Minibinder variants against JNK pathway associated phosphatase

The binder covered a surface of JNK pathway associated phosphatase, from Pecora, made of a short helical stretch and neighbouring loops, with hydrophobic side chains set among charged ones. All structures and outcomes here are unverified predictions from a structural model.

Target sequence: MGNGMSQILPGLYIGNFKDARDAEQLSENKVTHILSVHDSARPMLQGVKYLCIPAADSPSQNLTRHFKESIKFIHECRLQGEGCLVHCLAGVSRSVTLVVAYIMTVTNFGWEDALHTVRAGRSCANPNLGFQRQLQEFEELQVHQFRQWLQEEYGESPLQDAEEARTILAEPGILKSWPFLRRP

Starting binder, 91 residues: QREEREERYRQRFEARLARYRQRLRAKIRRLFAEFGDEELEERQIRRHERLINDHLGLEDENPDYEELDERIDDLFDILEELVEVEAEEAQ

Modelled complex:
């Protein structure tokens, strides 16, 4: 966890509750959009655009219903060349889940490769098991429709996210550390 | 040796967790006492206990106490700031 938000892709950050209130970091990273996903999510800073999703870090919490609005919020920010912070309380499960779904939509990655992309920038990323099942279900049932929707809504992205994410995954040692997949 | 190492990590983690819980409760009581609303204070204590349990996975059958011990300081730094923010907003 430590101090500081983590860059996952250009213009896309994950952090904890303290990062979302850290004006110096927000300014340094040109963050103009904050996606807040935790049980008390609400706008907190002036001059920043918010998407607030009240949500628990519980396997029974449905995050899938929020994927489309989250992806739209993130993508529109990044297309403007600005920074989007996606945060929850600890920055390890809820916010990670939304960002993984985003990466799956802007690339052709499955949920595991998308999660590995997040973990390359933020090693503590570890969605709870219910969220992992929701990401697997999203991959199986919905992600192709979301990719088509994104293409239809915004056209071809100038961001080259698939290429960037492949470069990240190709770094030596990135796949040796896989703690999120350890199950009893 | 492995069993003794795991028990040592569990004991260390549980002792630190108990101290952190006590500190956070005292902070909640101090910051929310001025509102004169005992039910609000108790709701905040229950809410933060739920956040602790959920984020540490304390109801899991086989916790990794070494991993939990490594994360607990940062979690409680975050929770203390959350309490301060929520108390300010309640004014």
């Amino acid at each position: 966890m430590g101090n500081g938000m983590s860059q996952i892709l250009p213009g896309l950050y994950i952090g904890n509750f303290k990062d979302a209130r850290d004006a110096e970091q927000l300014s340094e990273n040109k963050v103009t959009h904050i996606l807040s996903v935790h049980d008390s999510a609400r706008p907190m800073l002036q001059g920043v655009k918010y998407l607030c999703i009240p949500a628990a870090d519980s396997p029974s919490q449905n995050l899938t219903r929020h994927f489309k609005e989250s992806i739209k919020f993130i993508h529109e920010c990044r297309l403007q060349g600005e920074g989007c912070l996606v945060h929850c309380l600890a920055g390890v499960s809820r916010s990670v889940t939304l960002v993984v779904a985003y990466i799956m939509t802007v690339t052709n990655f499955g949920w595991e490769d998308a999660l590995h992309t997040v973990r390359a920038g933020r090693s503590c990323a570890n969605p709870n098991l219910g969220f992992q099942r929701q990401l697997q279900e999203f991959e199986e049932l919905q992600v192709h429709q979301f990719r088509q929707w994104l293409q239809e809504e915004y056209g071809e992205s100038p961001l080259q996210d698939a290429e960037e994410a492949r470069t990240i995954l190709a770094e030596p040692g990135i796949l040796k550390s896989w703690p999120f997949l350890r199950r009893p | 040796q492995r069993e003794e190492r795991e028990e040592r990590y569990r004991q260390r983690f549980e002792a630190r967790l108990a101290r952190y819980r006590q500190r956070l409760r005292a902070k909640i009581r101090r910051l929310f006492a001025e509102f004169g609303d005992e039910e609000l204070e108790e709701r905040q204590i229950r809410r933060h206990e739920r956040l602790i349990n959920d984020h540490l996975g304390l109801e899991d059958e086989n916790p990794d106490y070494e991993e939990l011990d490594e994360r607990i300081d940062d979690l409680f730094d975050i929770l203390e700031e959350l309490v301060e923010v929520e108390a300010e907003e309640a004014q």

At the start, the binder's third helix laid Ile78, Glu81, Leu82 and Val85 along the target's Asn16, Phe17, Lys18 and Arg21, and its second helix also met the target. Each variant was made from the parent sequence, the best design so far, and compared with it.

The E81W, L82P variant was predicted to lose much of its affinity, and could not be placed reliably on the target. Binder Glu81 had formed a salt bridge with target Arg21, and Leu82 had rested on target Phe17. Tryptophan lacks the charge and proline disrupts helices, so either could have been responsible.

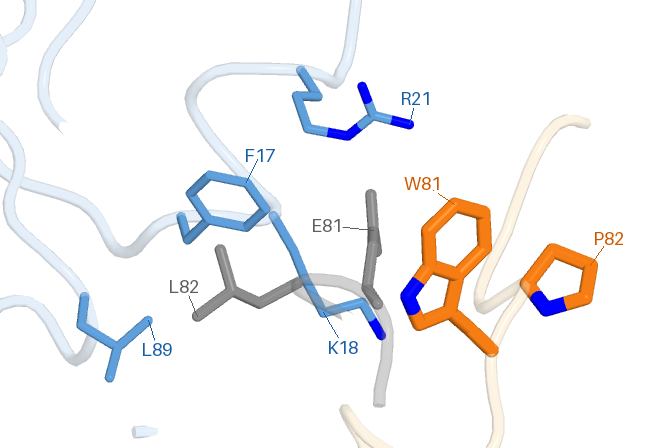
E81W and L82P overlaid on the parent pose near target Phe17, Lys18 and Arg21, with old side chains gray, new ones orange and target residues blue. In every panel, a dashed line is a polar contact in that particular model; some don't hold up in repeat predictions, and the text doesn't count them.

Next came R47L with E86K, which hurt predicted binding and left the pose uncertain. Leucine could not replace binder Arg47's salt bridge to target Asp39 or its hydrogen bond to Ser40. Lys86 may also have been repelled by target Arg42, which Glu86 had grazed.

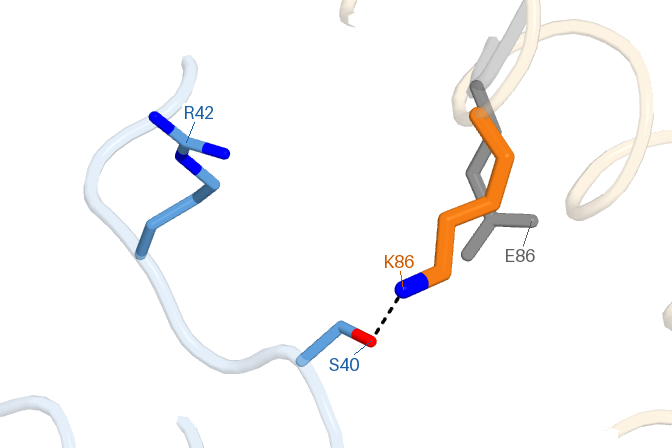
E86K beside target Ser40 and Arg42.

With L51F, D77S, I78V and E86Q, binding was likely to be poorer. No dependable pose emerged. Binder Leu51 and Ile78 had both leaned on target Leu89, while Asp77 and Glu86 made only marginal contact. Resizing the two hydrophobic side chains may have spoiled the fit, though neither change was isolated.

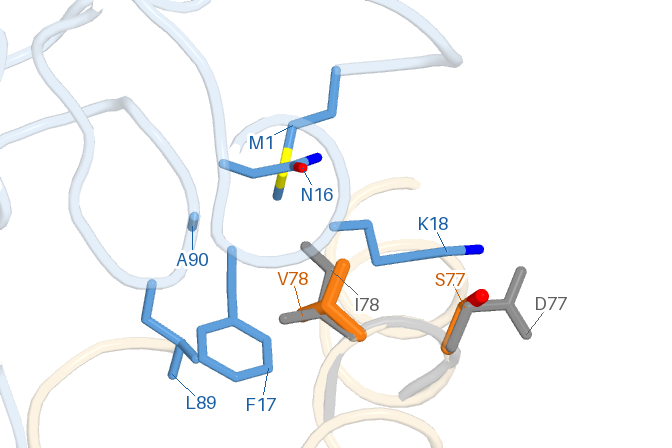
I78V and D77S overlaid on the parent pose near target Asn16, Lys18 and Leu89.

The L51Q variant was expected to suffer a large loss of affinity. Binder Leu51 had packed against target Leu89, and with glutamine there the model found no convincing placement. A polar amide was probably a poor partner for that hydrophobic side chain.

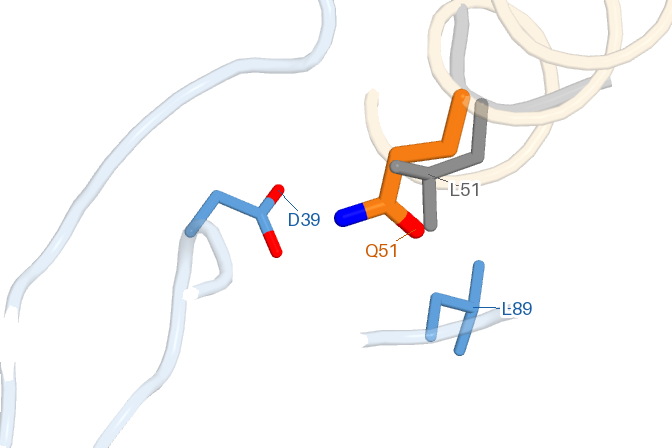
L51Q overlaid on the parent pose near target Asp39 and Leu89.

Then came H55W, D74F, I78Q and L82V, which badly hurt modelled binding and left the complex ill-defined. Large rings replaced binder His55 and Asp74, which had only brushed the target. Position 78, against target Asn16, Lys18 and Leu89, became polar, and position 82, against Phe17, became shorter. Their effects could not be separated.

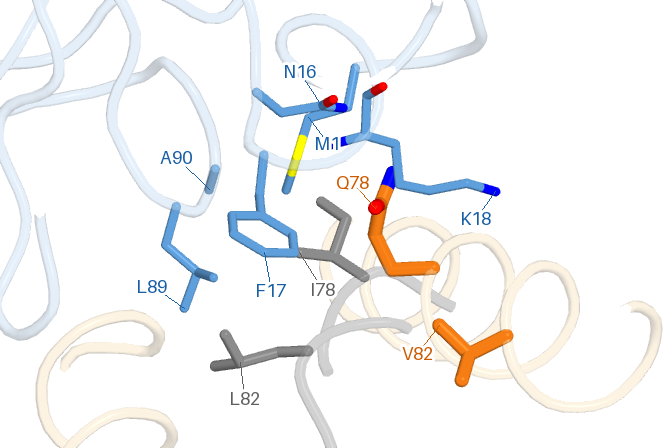
I78Q and L82V overlaid on the parent pose near target Phe17, Lys18 and Leu89.

When L51Q and I78E were made together, binding was likely to be far poorer. There was again no reliable pose. Both binder positions lost their hydrophobic character beside target Leu89, but L51Q alone had already caused a large loss, so little could be learned about Glu78.

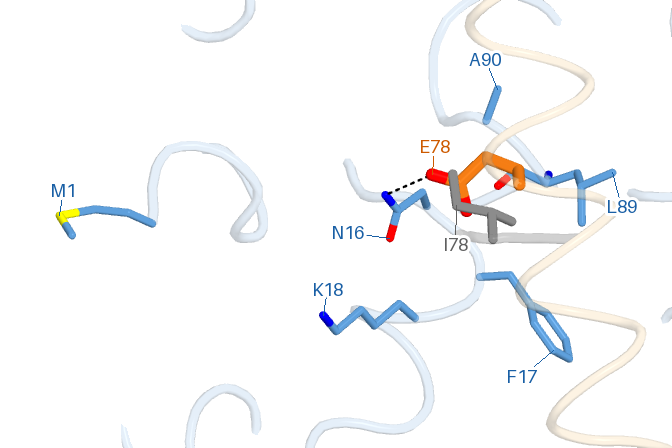
I78E among target Asn16, Phe17, Lys18 and Leu89.

The D74E variant was predicted to gain affinity. Binder Asp74 had scarcely reached target Met1 and Gly2, whereas Glu74 packed against Gly2 and hydrogen-bonded to Asn16. The extra methylene apparently brought the same carboxylate within reach of a partner. Binder Asp77 also gained packing and a salt bridge with target Lys18. This variant became the parent sequence.

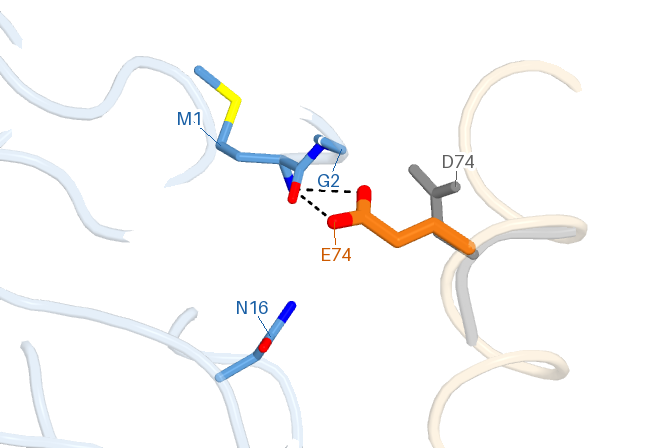
D74E beside target Met1, Gly2 and Asn16.

Next were E6Q, E59S, E61P and E67Y, which helped predicted binding. None of the four binder glutamates had held a steady target contact, and of the replacements only Tyr67 did, settling on target Phe180. Binder Glu81 also gained a salt bridge to target Lys18. The aromatic contact was a plausible contributor, but loop changes at 59 and 61 or the reduced negative charge could also have mattered. All four were kept.

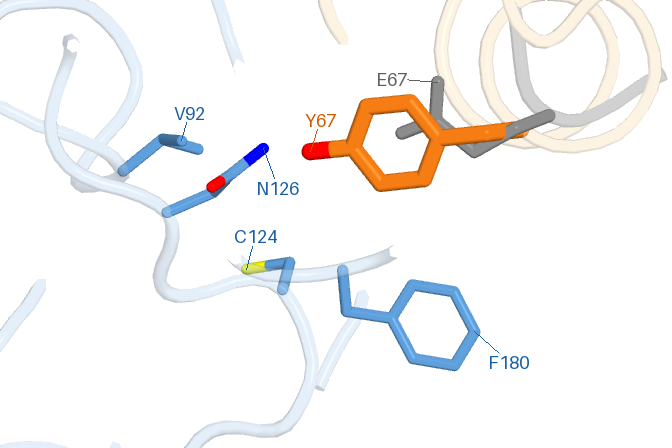
E67Y with target Val92, Cys124, Asn126 and Phe180.

With D60N, binding was likely to be better. Asp60, in a binder loop, had grazed target Pro184, and Asn60 had no lasting contact, while binder Arg71 now lay against target Cys124. The benefit may have been indirect, as the contacts at position 60 did not explain it. The change was carried forward.

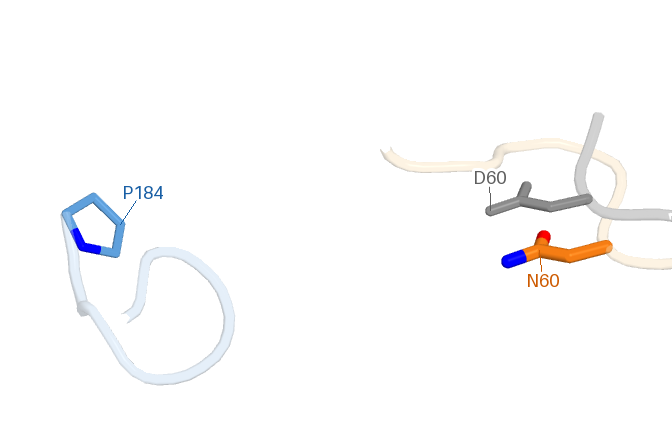
D60N near target Pro184.

The H55A, R71Q variant was expected to gain affinity. Binder His55 had lightly touched target Asp57 and Ala90, and alanine kept only the touch on Asp57. Gln71 largely gave up Arg71's packing on target Cys124. Elsewhere, binder Asp54 came to rest on target Asp57, and binder Asp77 lost its packing and salt bridge with target Lys18. Smaller side chains may have let the binder seat differently. Both changes entered the parent sequence.

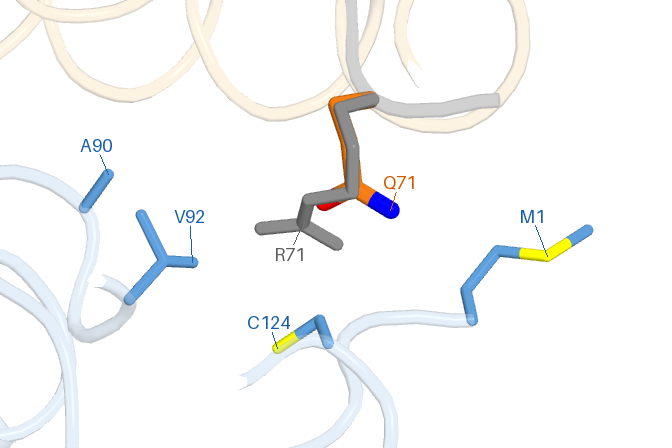
R71Q near target Ala90, Val92 and Cys124.

Then came D54R, Y67Q, L82I and E86Y, which greatly hurt computed binding and gave no trustworthy pose. In the parent sequence, Tyr67 by now hydrogen-bonded to the backbone of target Cys124 and packed on Asn126. Asp54 lay on target Asp57, Leu82 lay on Phe17, and Glu86 was peripheral. With three established contacts altered at once, no single cause stood out.

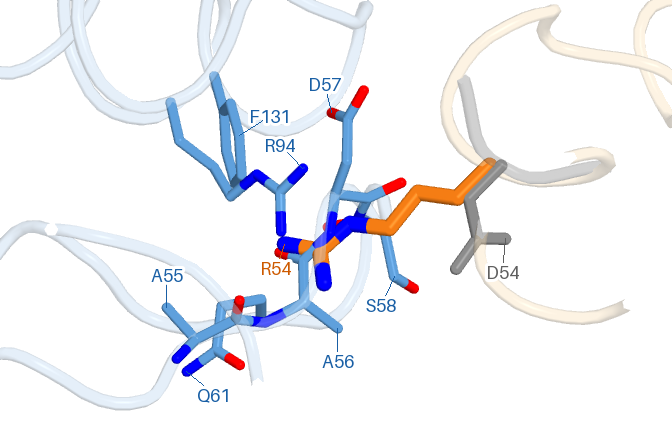
D54R overlaid on the parent pose near target Ala56, Asp57 and Arg94.

When D54G was made, binding was likely to be poorer. Binder Asp54 had packed against target Asp57, which glycine hardly reached, and a restored salt bridge from binder Asp77 to target Lys18 did not compensate. Lost packing and glycine's tendency to loosen helices were both possible causes.

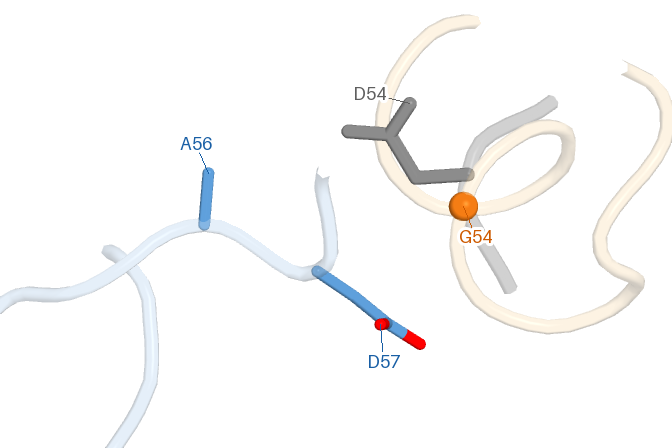
D54G beside target Ala56 and Asp57.

The A55L variant was predicted to lose affinity. Binder Ala55 had just brushed target Asp57, whereas Leu55 packed on target Leu89, as did binder Leu82. The added hydrophobic contacts did not explain the loss, though extra bulk may have disturbed the binder's seating.

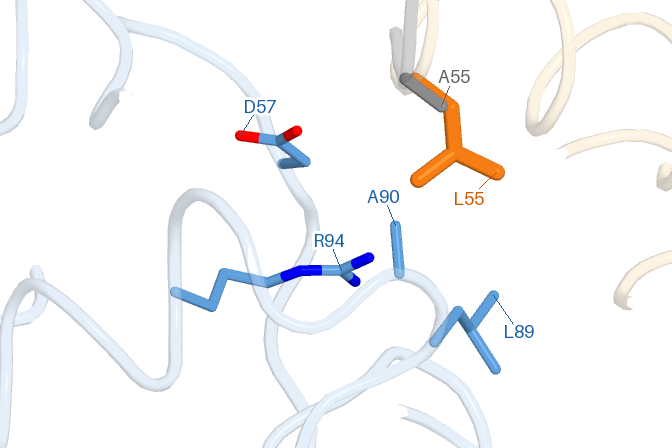
A55L among target Asp57, Leu89, Ala90 and Arg94.

Next were R47N, Q71V, D77W and L82Y, which severely hurt modelled binding. Binder Asn47 lost arginine's links to target Asp39 and Ser40, and Val71 lost the faint contact with Cys124. Trp77 packed on target Lys18, while Tyr82 kept Phe17, added His38 and Leu89, and hydrogen-bonded to Ser40. Binder Arg50, Glu81 and Glu86 gained salt bridges to target Asp39, Lys18 and Arg42, respectively. Losing Arg47 may have outweighed these gains, but that change was never tested alone.

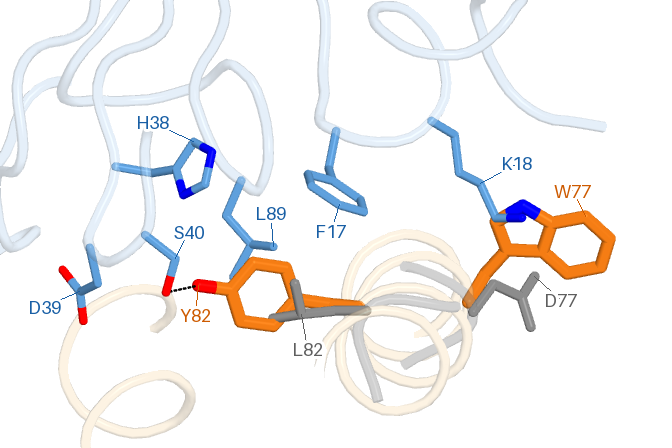
L82Y and D77W near target Phe17, Lys18, His38, Ser40 and Leu89.

With E42Q, binding was likely to be comparable. Neither glutamate nor glutamine at this position in the binder's second helix made steady target contact, so the charge seemed to matter little. The parent sequence was retained.

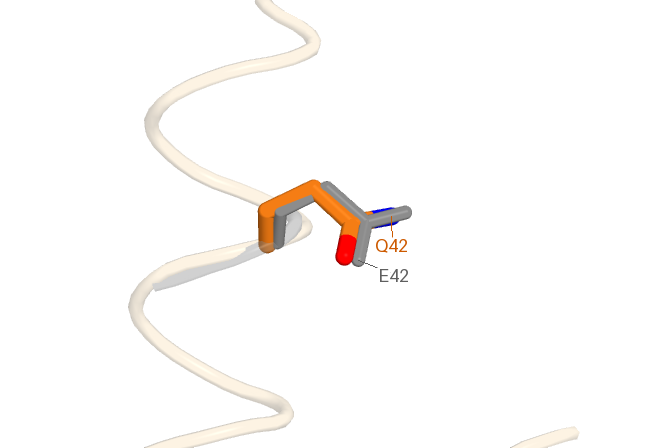
E42Q, with no target residue close enough to be drawn.

The D54Y variant was expected to lose much of its affinity. Binder Asp54 had rested on target Asp57, and with tyrosine the pose became unreliable. The ring may have been too large for the space beside that target loop.

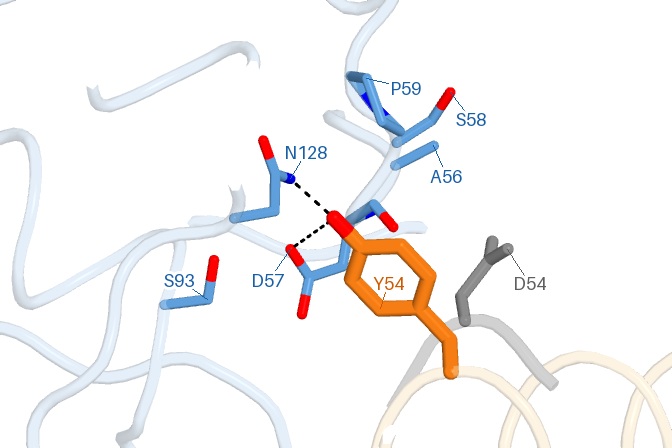
D54Y near target Ala56, Asp57, Ser58 and Pro59.

The best design carried E6Q, H55A, E59S, D60N, E61P, E67Y, R71Q and D74E. It was predicted to bind far better than the starting binder, with a confidently modelled interface.

Final binder: QREERQERYRQRFEARLARYRQRLRAKIRRLFAEFGDEELEERQIRRHERLINDALGLSNPNPDYEYLDEQIDELFDILEELVEVEAEEAQ

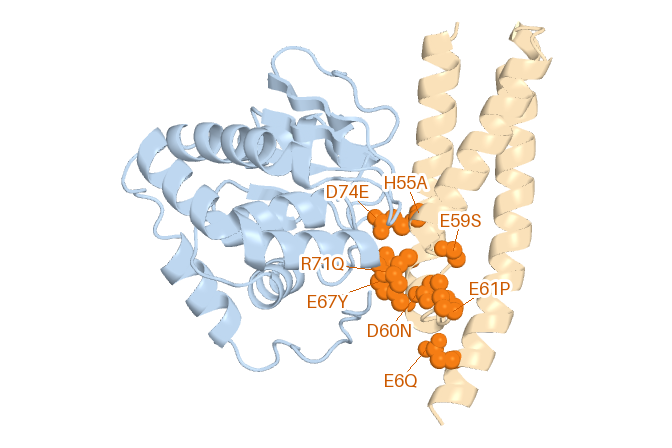
The final complex, with the target pale blue, the binder pale orange and side chains that differ from the start as orange spheres.

For this target, the predictions favored a hydrophobic core of binder Ile78, Leu82 and Val85 over target Phe17, Leu89 and their neighbours. Around it, binder Arg47 paired with target Asp39, Glu81 with Arg21, and Glu89 with Arg42, while Tyr67 met target Cys124 and Asn126. These roles rested on modelled contacts and, at most, grouped changes.

Single changes gave firmer guidance. The predictions favored glutamate at binder position 74, long enough to reach target Asn16, and asparagine over aspartate at 60. They preferred leucine to glutamine at 51, although Leu51 was not among the final design's main contacts. Near target Asp57, they favored modest side chains: aspartate over glycine or tyrosine at 54, and alanine over leucine at 55. Extra bulk there was best avoided, as were combinations that removed Arg47 or disturbed the hydrophobic core, even when they added contacts.